# Mutating a minibinder against a transcriptional repressor

The starting design was an 84-residue minibinder that lay against a transcriptional repressor through a strand and a helix. Its first strand paired with a target strand through backbone hydrogen bonds, while its helix covered the hydrophobic surface alongside. All structures and effects described here were computed, with each outcome resting on a rating of the predicted interface rather than on an experiment.

Target sequence: MAVAPGPRPEAETPRLDPGRRLTRQRRLVWQTIQEIGPHCTAEQVTASVKQANPRVARSTVYRILADLCSAGDVVVARLDAGGLRYELAAAEHPHAVCQVCGKVIHVGDELLETFEEHLAATVGFRTVRIDLTVNGVCRDCAAPGRRATRRQRHDHI

Starting binder sequence: QYLNRVSLRMRVLSATLLDDGREEVENENTFIQEDEDGNEVIRDTRRETLTIDGDWMTAENLEELLAAALPYFVEVMKIYAERQ

The two are predicted to dock like this:
């Protein structure tokens, strides 16, 4: 919802509607997350957004990310090594994340579906949403004397 | 009966390579429930140890770890569904 701080001359924008401009910036951020793939960082999103439109401020990207998360369009996870990771909610499914390098492995939905059916059958209740995540340190990051250059790898299965 | 959003989280605390190539994995399984204000509340945590065939961070072995944790999550969800 927030617009980037700092006034701009009204004559320089062909569209003076701040809501329309934020909507275009919101779409750009969404598309950027889709292009980068799951578990991207805000810095990756910002860099890619600025490549497409240098006028978009970093603070605007962070606000849009927060808005997308609040709306349920994007999900966020925090790694133990620091930093937040984002992915489109439509691609969300059970997954595991390496807390050091951010590597992600996705797990099929059948396990969660079976679990939800079991709960409905045994206790007669339903959940609105179940988020299932696994966090840990991958073998490469845990290995003594590991070689450099394996950081920030992003895998899908 | 309905529960709001819940999160089931597993933290692999350690994965120790055994002499036969299997891994001994210590997990911390956490049941988290969203309260009426939208805040996440940790309801229960349980540690377990199990042995798997190879790297825990593969799709097959993740399914094995998660399947092993399901009875725990069912147990605690039943308790907290009845408390609501």
């Amino acid at each position: 919802m927030a617009v980037a701080p700092g006034p701009r001359p009204e004559a320089e924008t062909p569209r003076l509607d701040p809501g329309r401009r934020l909507t275009r910036q919101r779409r750009l951020v969404w598309q950027t997350i889709q292009e980068i793939g799951p578990h991207c960082t805000a810095e990756q999103v910002t860099a890619s957004v600025k490549q497409a439109n240098p006028r978009v401020a970093r603070s605007t990207v962070y606000r849009i990310l927060a808005d997308l998360c609040s709306a349920g369009d994007v999900v966020v996870a925090r790694l133990d090594a620091g930093g937040l990771r984002y992915e489109l909610a439509a691609a969300e499914h059970p997954h595991a994340v390496c807390q050091v390098c951010g590597k992600v492995i996705h797990v099929g939905d059948e396990l969660l579906e079976t679990f939800e059916e079991h709960l409905a059958a045994t206790v007669g209740f339903r959940t609105v949403r179940i988020d299932l995540t696994v966090n840990g340190v991958c073998r490469d990051c845990a290995a003594p004397g590991r070689r450099a250059t394996r950081r920030q790898r992003h895998d899908h299965i | 009966q309905y529960l709001n959003r819940v999160s089931l989280r597993m933290r692999v605390l350690s994965a120790t390579l055994l002499d036969d190539g299997r891994e001994e994995v210590e997990n911390e399984n956490t049941f988290i429930q969203e309260d009426e204000d939208g805040n996440e509340v940790i309801r229960d945590t349980r540690r377990e140890t199990l042995t798997i065939d190879g790297d825990w961070m593969t799709a097959e072995n993740l399914e094995e770890l998660l399947a092993a944790a399901l009875p725990y999550f069912v147990e605690v969800m039943k308790i907290y569904a009845e408390r609501q």

Binder residues Val6, Leu8, Met10 and Val12 ran along the target strand from Arg129 to Asn135. Binder Trp56 and Met57 sat in a loop near target Val137 and Cys138, and the helix stretched from target Ala96 past Leu111 and Phe115 to Phe125. Below, residues numbered up to 84 are the binder's, and higher numbers are the target's. Each step was made on, and compared with, the best design so far, called the incumbent.

## Step 1: Leu8Tyr and Glu23Tyr

Leu8 touched target Phe115 and Ile130 and made backbone hydrogen bonds to Asp131 and Thr133, while Glu23 formed a salt bridge with Arg139. Changing both to tyrosine was predicted to destabilize the complex severely. The variant could not be placed reliably, so crowding beside the paired strands and loss of the salt bridge were only possible causes.

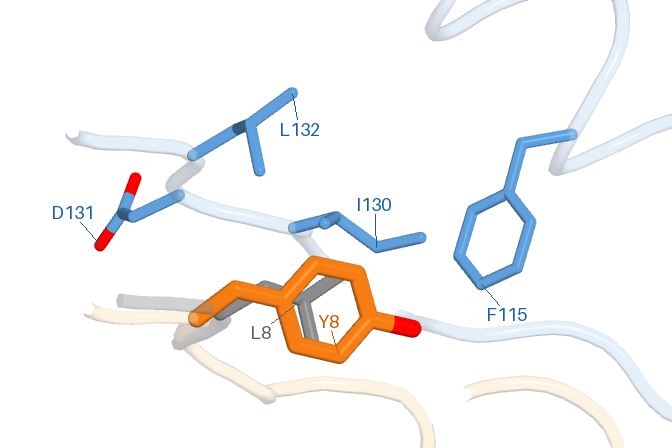
Leu8Tyr overlaid on the earlier pose, with the old side chain gray, the new one orange, and target Phe115, Ile130, Asp131 and Leu132 blue. Throughout, dashed lines are the polar contacts of just the one model drawn; the description keeps to bonds found in a majority of the models.

## Step 2: Gln1Glu

Gln1, which rested on target Phe125, became glutamate. The mutation was predicted to be harmless but offered no gain, and it was not kept. Glu1 had no lasting contact with the target, suggesting that the original contact had contributed little.

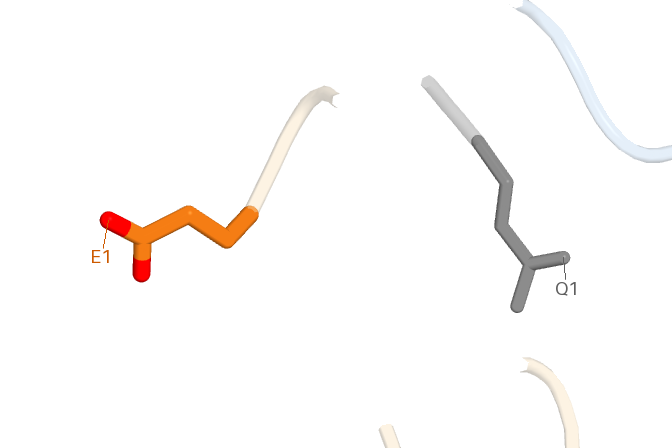
Gln1Glu, with the old binder overlaid on the new pose and no target residue near enough to draw.

## Step 3: Leu8Tyr and Val12Pro

Leu8, beside target Phe115 and Ile130, again became tyrosine, and proline replaced Val12, whose backbone bonded to Asn135. The result was a far poorer predicted binder, with no dependable binding geometry. Proline lacks the amide hydrogen used in strand pairing and may have disrupted the sheet. Leu8Tyr, shared with step 1, was also suspect, though it was never tested alone.

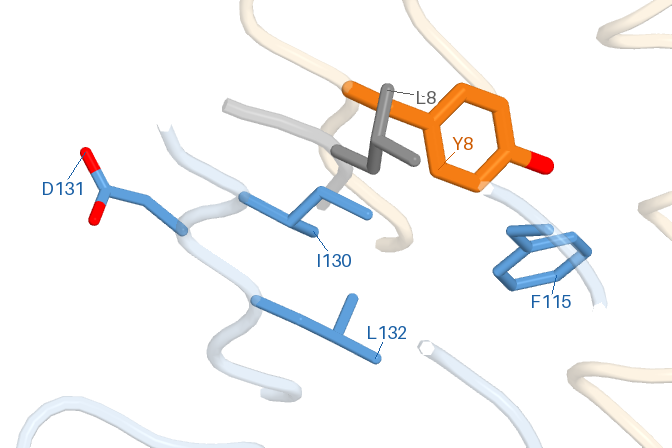
Leu8Tyr beside target Phe115, Ile130, Asp131 and Leu132.

## Step 4: Gln1Glu and Leu70Asn

Glutamate again replaced Gln1 next to target Phe125, and asparagine replaced Leu70, which lay on Leu111 and Phe115. The pair was predicted to be harmful. Glu1 made no steady contact, and Asn70 retained only Phe115. Since Gln1Glu alone had been neutral, the likely cause was the polar amide on a hydrophobic patch.

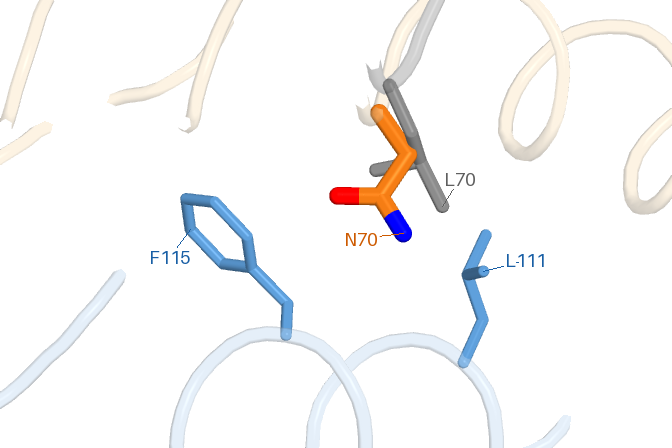
Leu70Asn with target Leu111 and Phe115.

## Step 5: Met77Val

Met77, which reached from the helix to target Phe115, Leu119 and Phe125, was shortened to valine. This was predicted to stabilize the complex, and the variant became the incumbent. Val77 touched only Leu119, but neighboring Phe73 gained Leu119 and Ile130, while Leu8 moved off Phe115 and Ile130. The smaller side chain may have let the helix settle more comfortably.

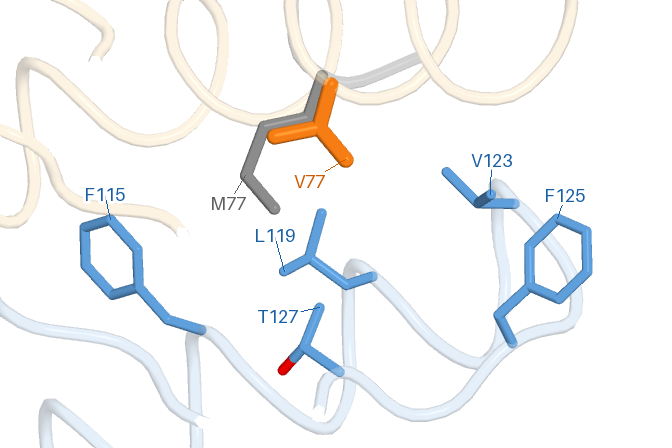
Met77Val among target Phe115, Leu119, Val123 and Phe125.

## Step 6: Val6Met and Leu8Thr

Methionine replaced Val6, whose backbone bonded to target Arg129 and Asp131, and threonine replaced Leu8, which bonded to Asp131 and Thr133 and touched Leu132. Together they gave a poorer predicted binder. Met6 reached Phe125 but lost its backbone bonds, and Thr8 lost the bond to Thr133. Weaker strand pairing was the probable cost, though either mutation could have caused it.

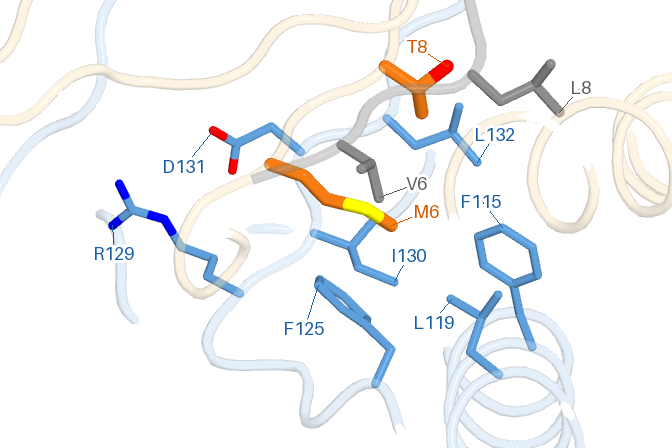
Val6Met and Leu8Thr near target Phe125, Arg129, Asp131 and Leu132.

## Step 7: Phe73His

Histidine took the place of Phe73, which nestled against target Phe115, Leu119 and Ile130. The swap was predicted to destabilize the complex. His73 held on to Phe115 alone, and its smaller, more polar ring presumably filled this oily site less well.

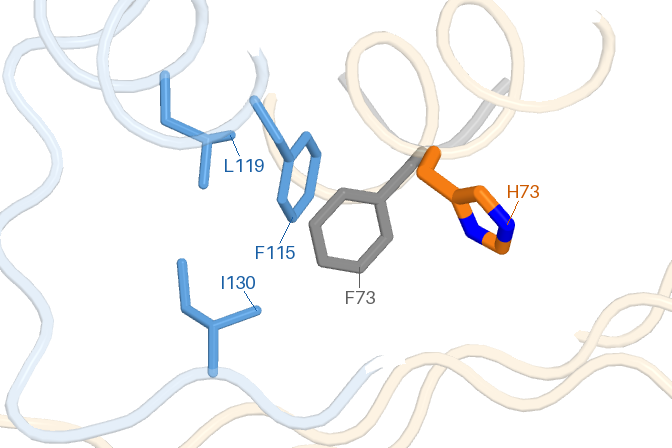
Phe73His facing target Phe115, Leu119 and Ile130.

## Step 8: Arg9Tyr and Val77Tyr

Arg9 only grazed target Thr133 and Asn135, and Val77 touched Leu119. Putting tyrosine at both positions was predicted to be harmful. Tyr9 lay on Thr133 and Tyr77 spread over Leu119, Val123 and Phe125, but Phe73 lost the contacts it had gained in step 5. That reversal suggested too much bulk at position 77, although Arg9Tyr may have contributed.

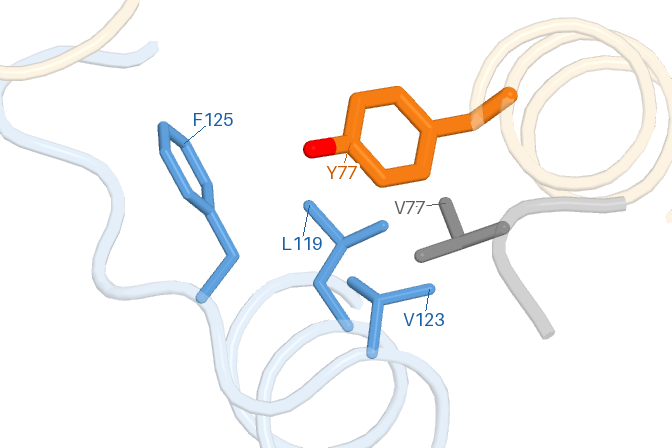
Val77Tyr against target Leu119, Val123 and Phe125.

## Step 9: Val6Ala

Val6, paired through its backbone with target Arg129 and Asp131, was trimmed to alanine. A poorer predicted binder resulted. Ala6 kept the bond to Arg129 but lost the one to Asp131. Beta-branched residues favor strands, so valine probably held the backbone in a better shape for pairing.

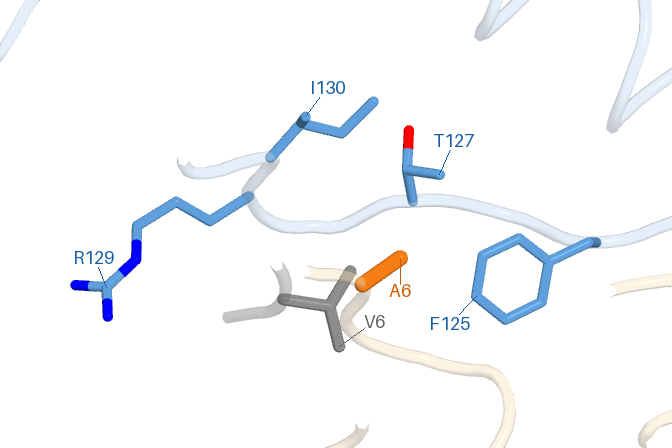
Val6Ala near target Phe125, Thr127, Arg129 and Ile130.

## Step 10: Gln1Trp

Gln1, which had no consistent target partner in this incumbent, became tryptophan. Predicted stability was essentially unchanged, and the incumbent stayed. Trp1 did reach target Phe125, but a contact made from a presumably mobile chain end seemed to be worth little.

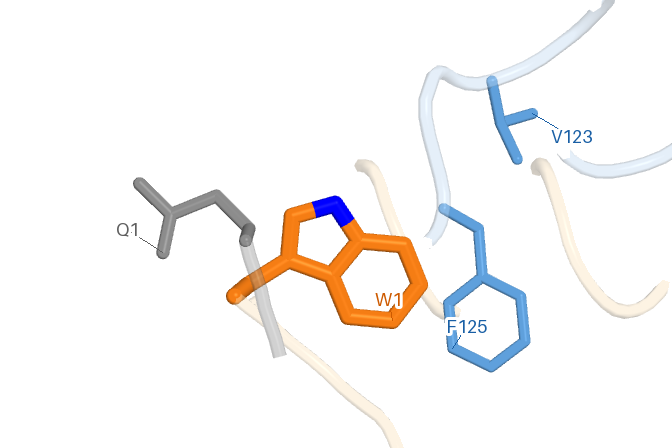
Gln1Trp near target Val123 and Phe125, with the old binder overlaid on the new pose.

## Step 11: Leu62Phe and Leu66Glu

Leu62, seated among target Ala96, Ile105, Val107 and Val134, became phenylalanine, and Leu66, on Leu111 and Val134, became glutamate. The combination was predicted to destabilize the complex. Phe62 gained Pro94 and His95 but lost Ile105, while Glu66 traded Val134 for Leu132. Burying a charge among hydrophobic residues was a plausible penalty, but it could not be separated from the effect of the larger ring.

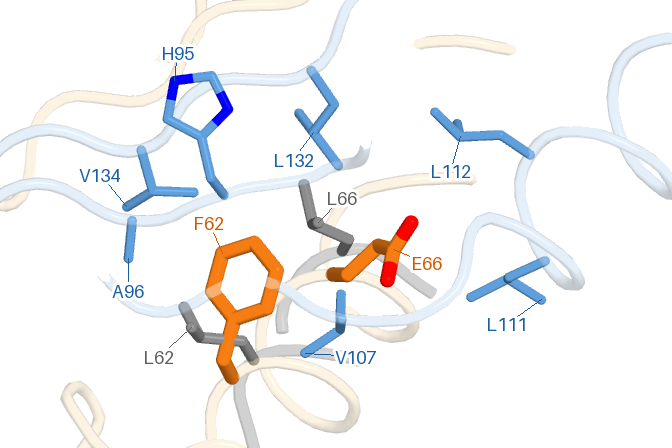
Leu62Phe and Leu66Glu with target His95, Ala96, Val107, Leu111, Leu132 and Val134.

## Step 12: Leu70Met and Phe73Met

Methionine replaced both Leu70, then on target Phe115 and His118, and Phe73, on Phe115, Leu119 and Ile130. These mutations were predicted to be harmless, without enough benefit to be kept. Met70 preserved the leucine's contacts, and Met73 touched Phe115 and Leu132. Set beside steps 4 and 7, this suggested that nonpolar character mattered here and that position 73 could do without a ring.

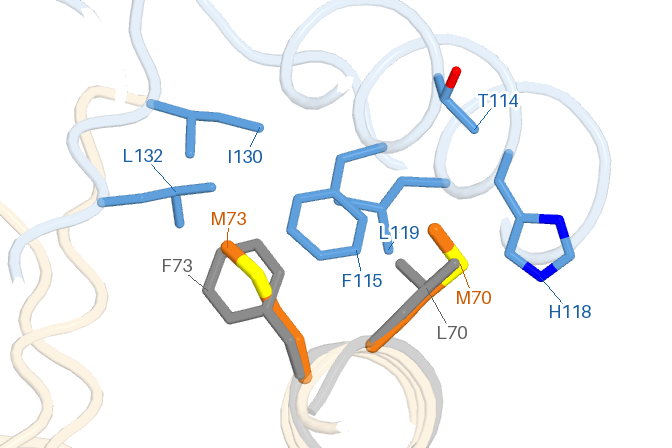
Leu70Met and Phe73Met beside target Phe115, His118, Leu119, Ile130 and Leu132.

## Step 13: Leu62Tyr and Leu70Phe

Tyrosine replaced Leu62 in its site among target Ala96, Ile105, Val107 and Val134, and phenylalanine replaced Leu70 next to Phe115 and His118. The variant was a much poorer predicted binder. Tyr62 lost Ile105 and Phe70 lost His118, while Leu66 came off Val134 and Phe73 off Leu119. One or both rigid rings may have kept the helix from seating properly.

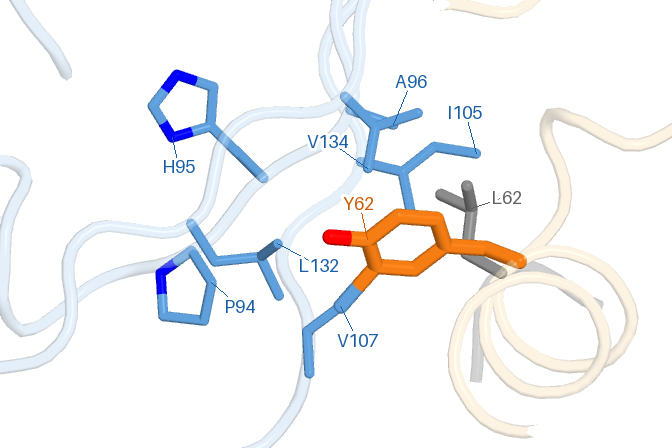
Leu62Tyr among target Ala96, Ile105, Val107 and Val134.

## Step 14: Leu66Ile and Val74Phe

Leu66, touching target Leu111 and Val134, became isoleucine, and Val74, touching Thr122, became phenylalanine. The pair was predicted to be helpful and joined Met77Val in the new incumbent. Ile66 added Leu132, and Phe74 spanned Phe115, His118, Leu119 and Thr122. Leu8 also regained Phe115 and Ile130, though Trp56 and Met57 lost some contacts. Fuller coverage of the hydrophobic face probably explained the gain, but neither mutation was tested alone.

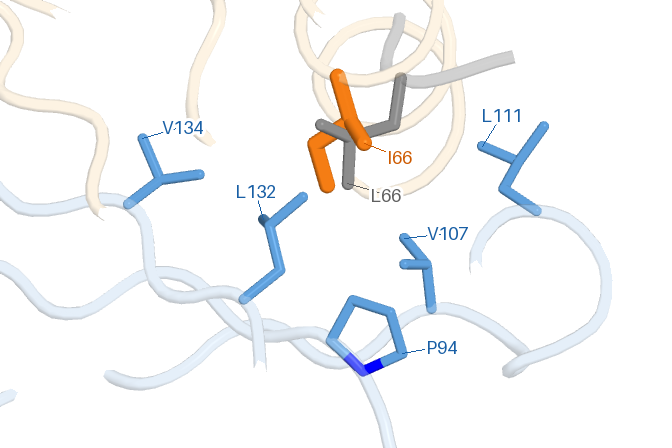
Leu66Ile with target Val107, Leu111, Leu132 and Val134.

## Step 15: Glu63Ile and Leu65Glu

Isoleucine replaced Glu63, at the fringe of target Val107 and Leu111, and glutamate replaced Leu65, which just brushed Val134. The predicted effect was harmful. Ile63 settled on Val107, Glu65 had no stable partner, and Ile66 lost Val134, while Ser7 lost a hydrogen bond to Asp131. Because Trp56 and Met57 regained contacts at the same time, the interface offered no clear explanation.

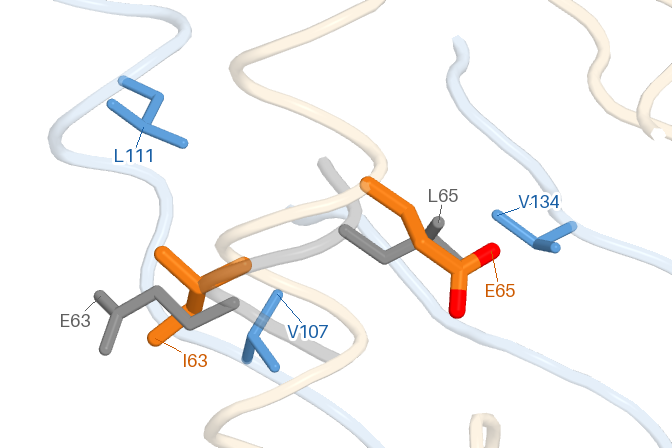
Glu63Ile and Leu65Glu near target Val107, Leu111 and Val134.

## Step 16: Leu3Phe and Val6Ile

Leu3, on target Thr127, became phenylalanine. Val6, which touched Phe125, Thr127 and Ile130 and bonded to Arg129 and Asp131, became isoleucine. The variant was neither a better nor a poorer predicted binder and was not adopted. Phe3 moved to Phe125, while Ile6 lost Ile130 but kept its backbone bonds, consistent with a preference for beta branching there.

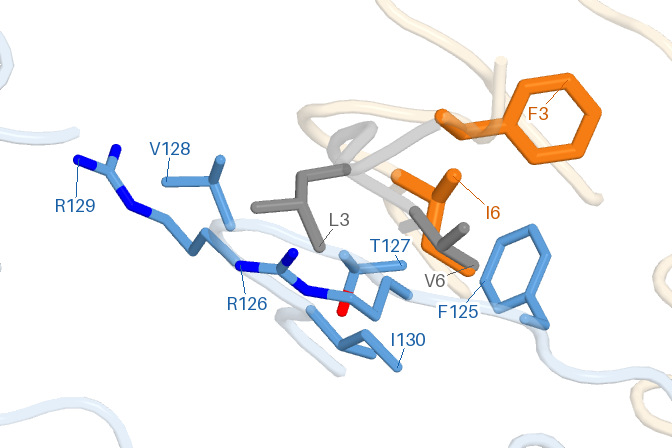
Leu3Phe and Val6Ile along target Phe125 to Ile130.

## Step 17: Leu3Gln

Glutamine replaced Leu3, the loop residue against target Thr127. The mutation was predicted to be harmless, and the incumbent remained. Gln3 shifted to Val128, and Asn4 and Arg5 picked up Phe125 and Val128, respectively. This end of the binder appeared able to rearrange around a polar residue at little cost.

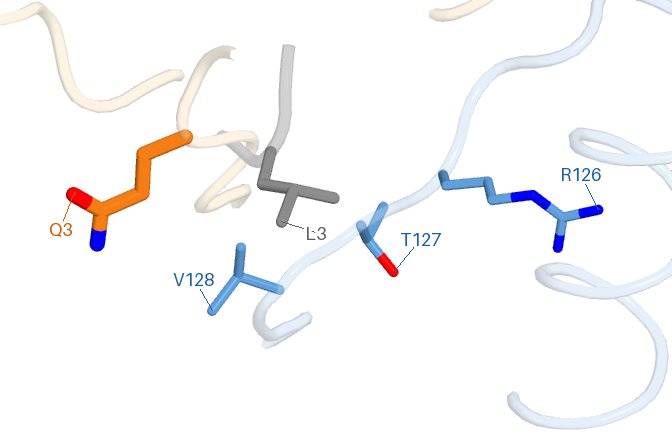
Leu3Gln beside target Arg126, Thr127 and Val128.

## The final design: Leu66Ile, Val74Phe and Met77Val

The best design overall was the incumbent from step 14. It was a far better predicted binder than the starting design, and its interface was modelled with confidence.

Final binder sequence: QYLNRVSLRMRVLSATLLDDGREEVENENTFIQEDEDGNEVIRDTRRETLTIDGDWMTAENLEELIAAALPYFFEVVKIYAERQ

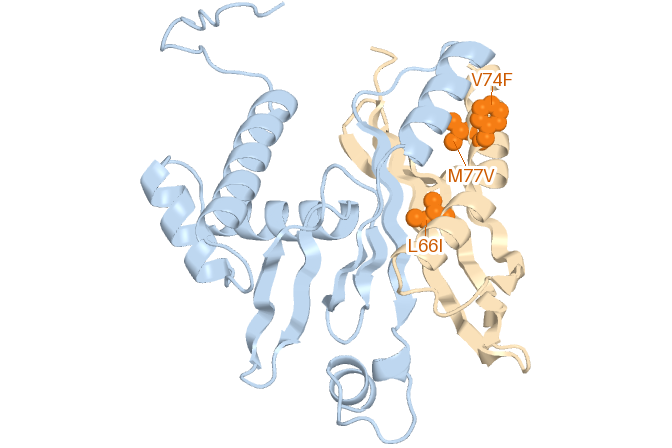
The whole final complex, with the target pale blue, the binder pale orange, and the Leu66Ile, Val74Phe and Met77Val side chains as orange spheres.

## What the target wants from a binder

The predictions favored a binder strand paired with target Arg129 to Asn135. Position 6 did best with beta-branched valine or isoleucine, and every variant that replaced Leu8 fared worse, though each carried another mutation. Positions 1 and 3 tolerated all the changes tried.

On the binder helix, the predictions favored nonpolar side chains sized to their sites: leucine at 62, isoleucine at 66 together with phenylalanine at 74, leucine or methionine at 70, phenylalanine or methionine at 73, and a compact valine at 77. They disfavored lost backbone pairing and polar residues at 70 or 73, against target Phe115. On the weaker evidence of paired mutations, they also argued against proline in the strand, glutamate at 65 or 66, and aromatic rings at 8, 62, 70 or 77.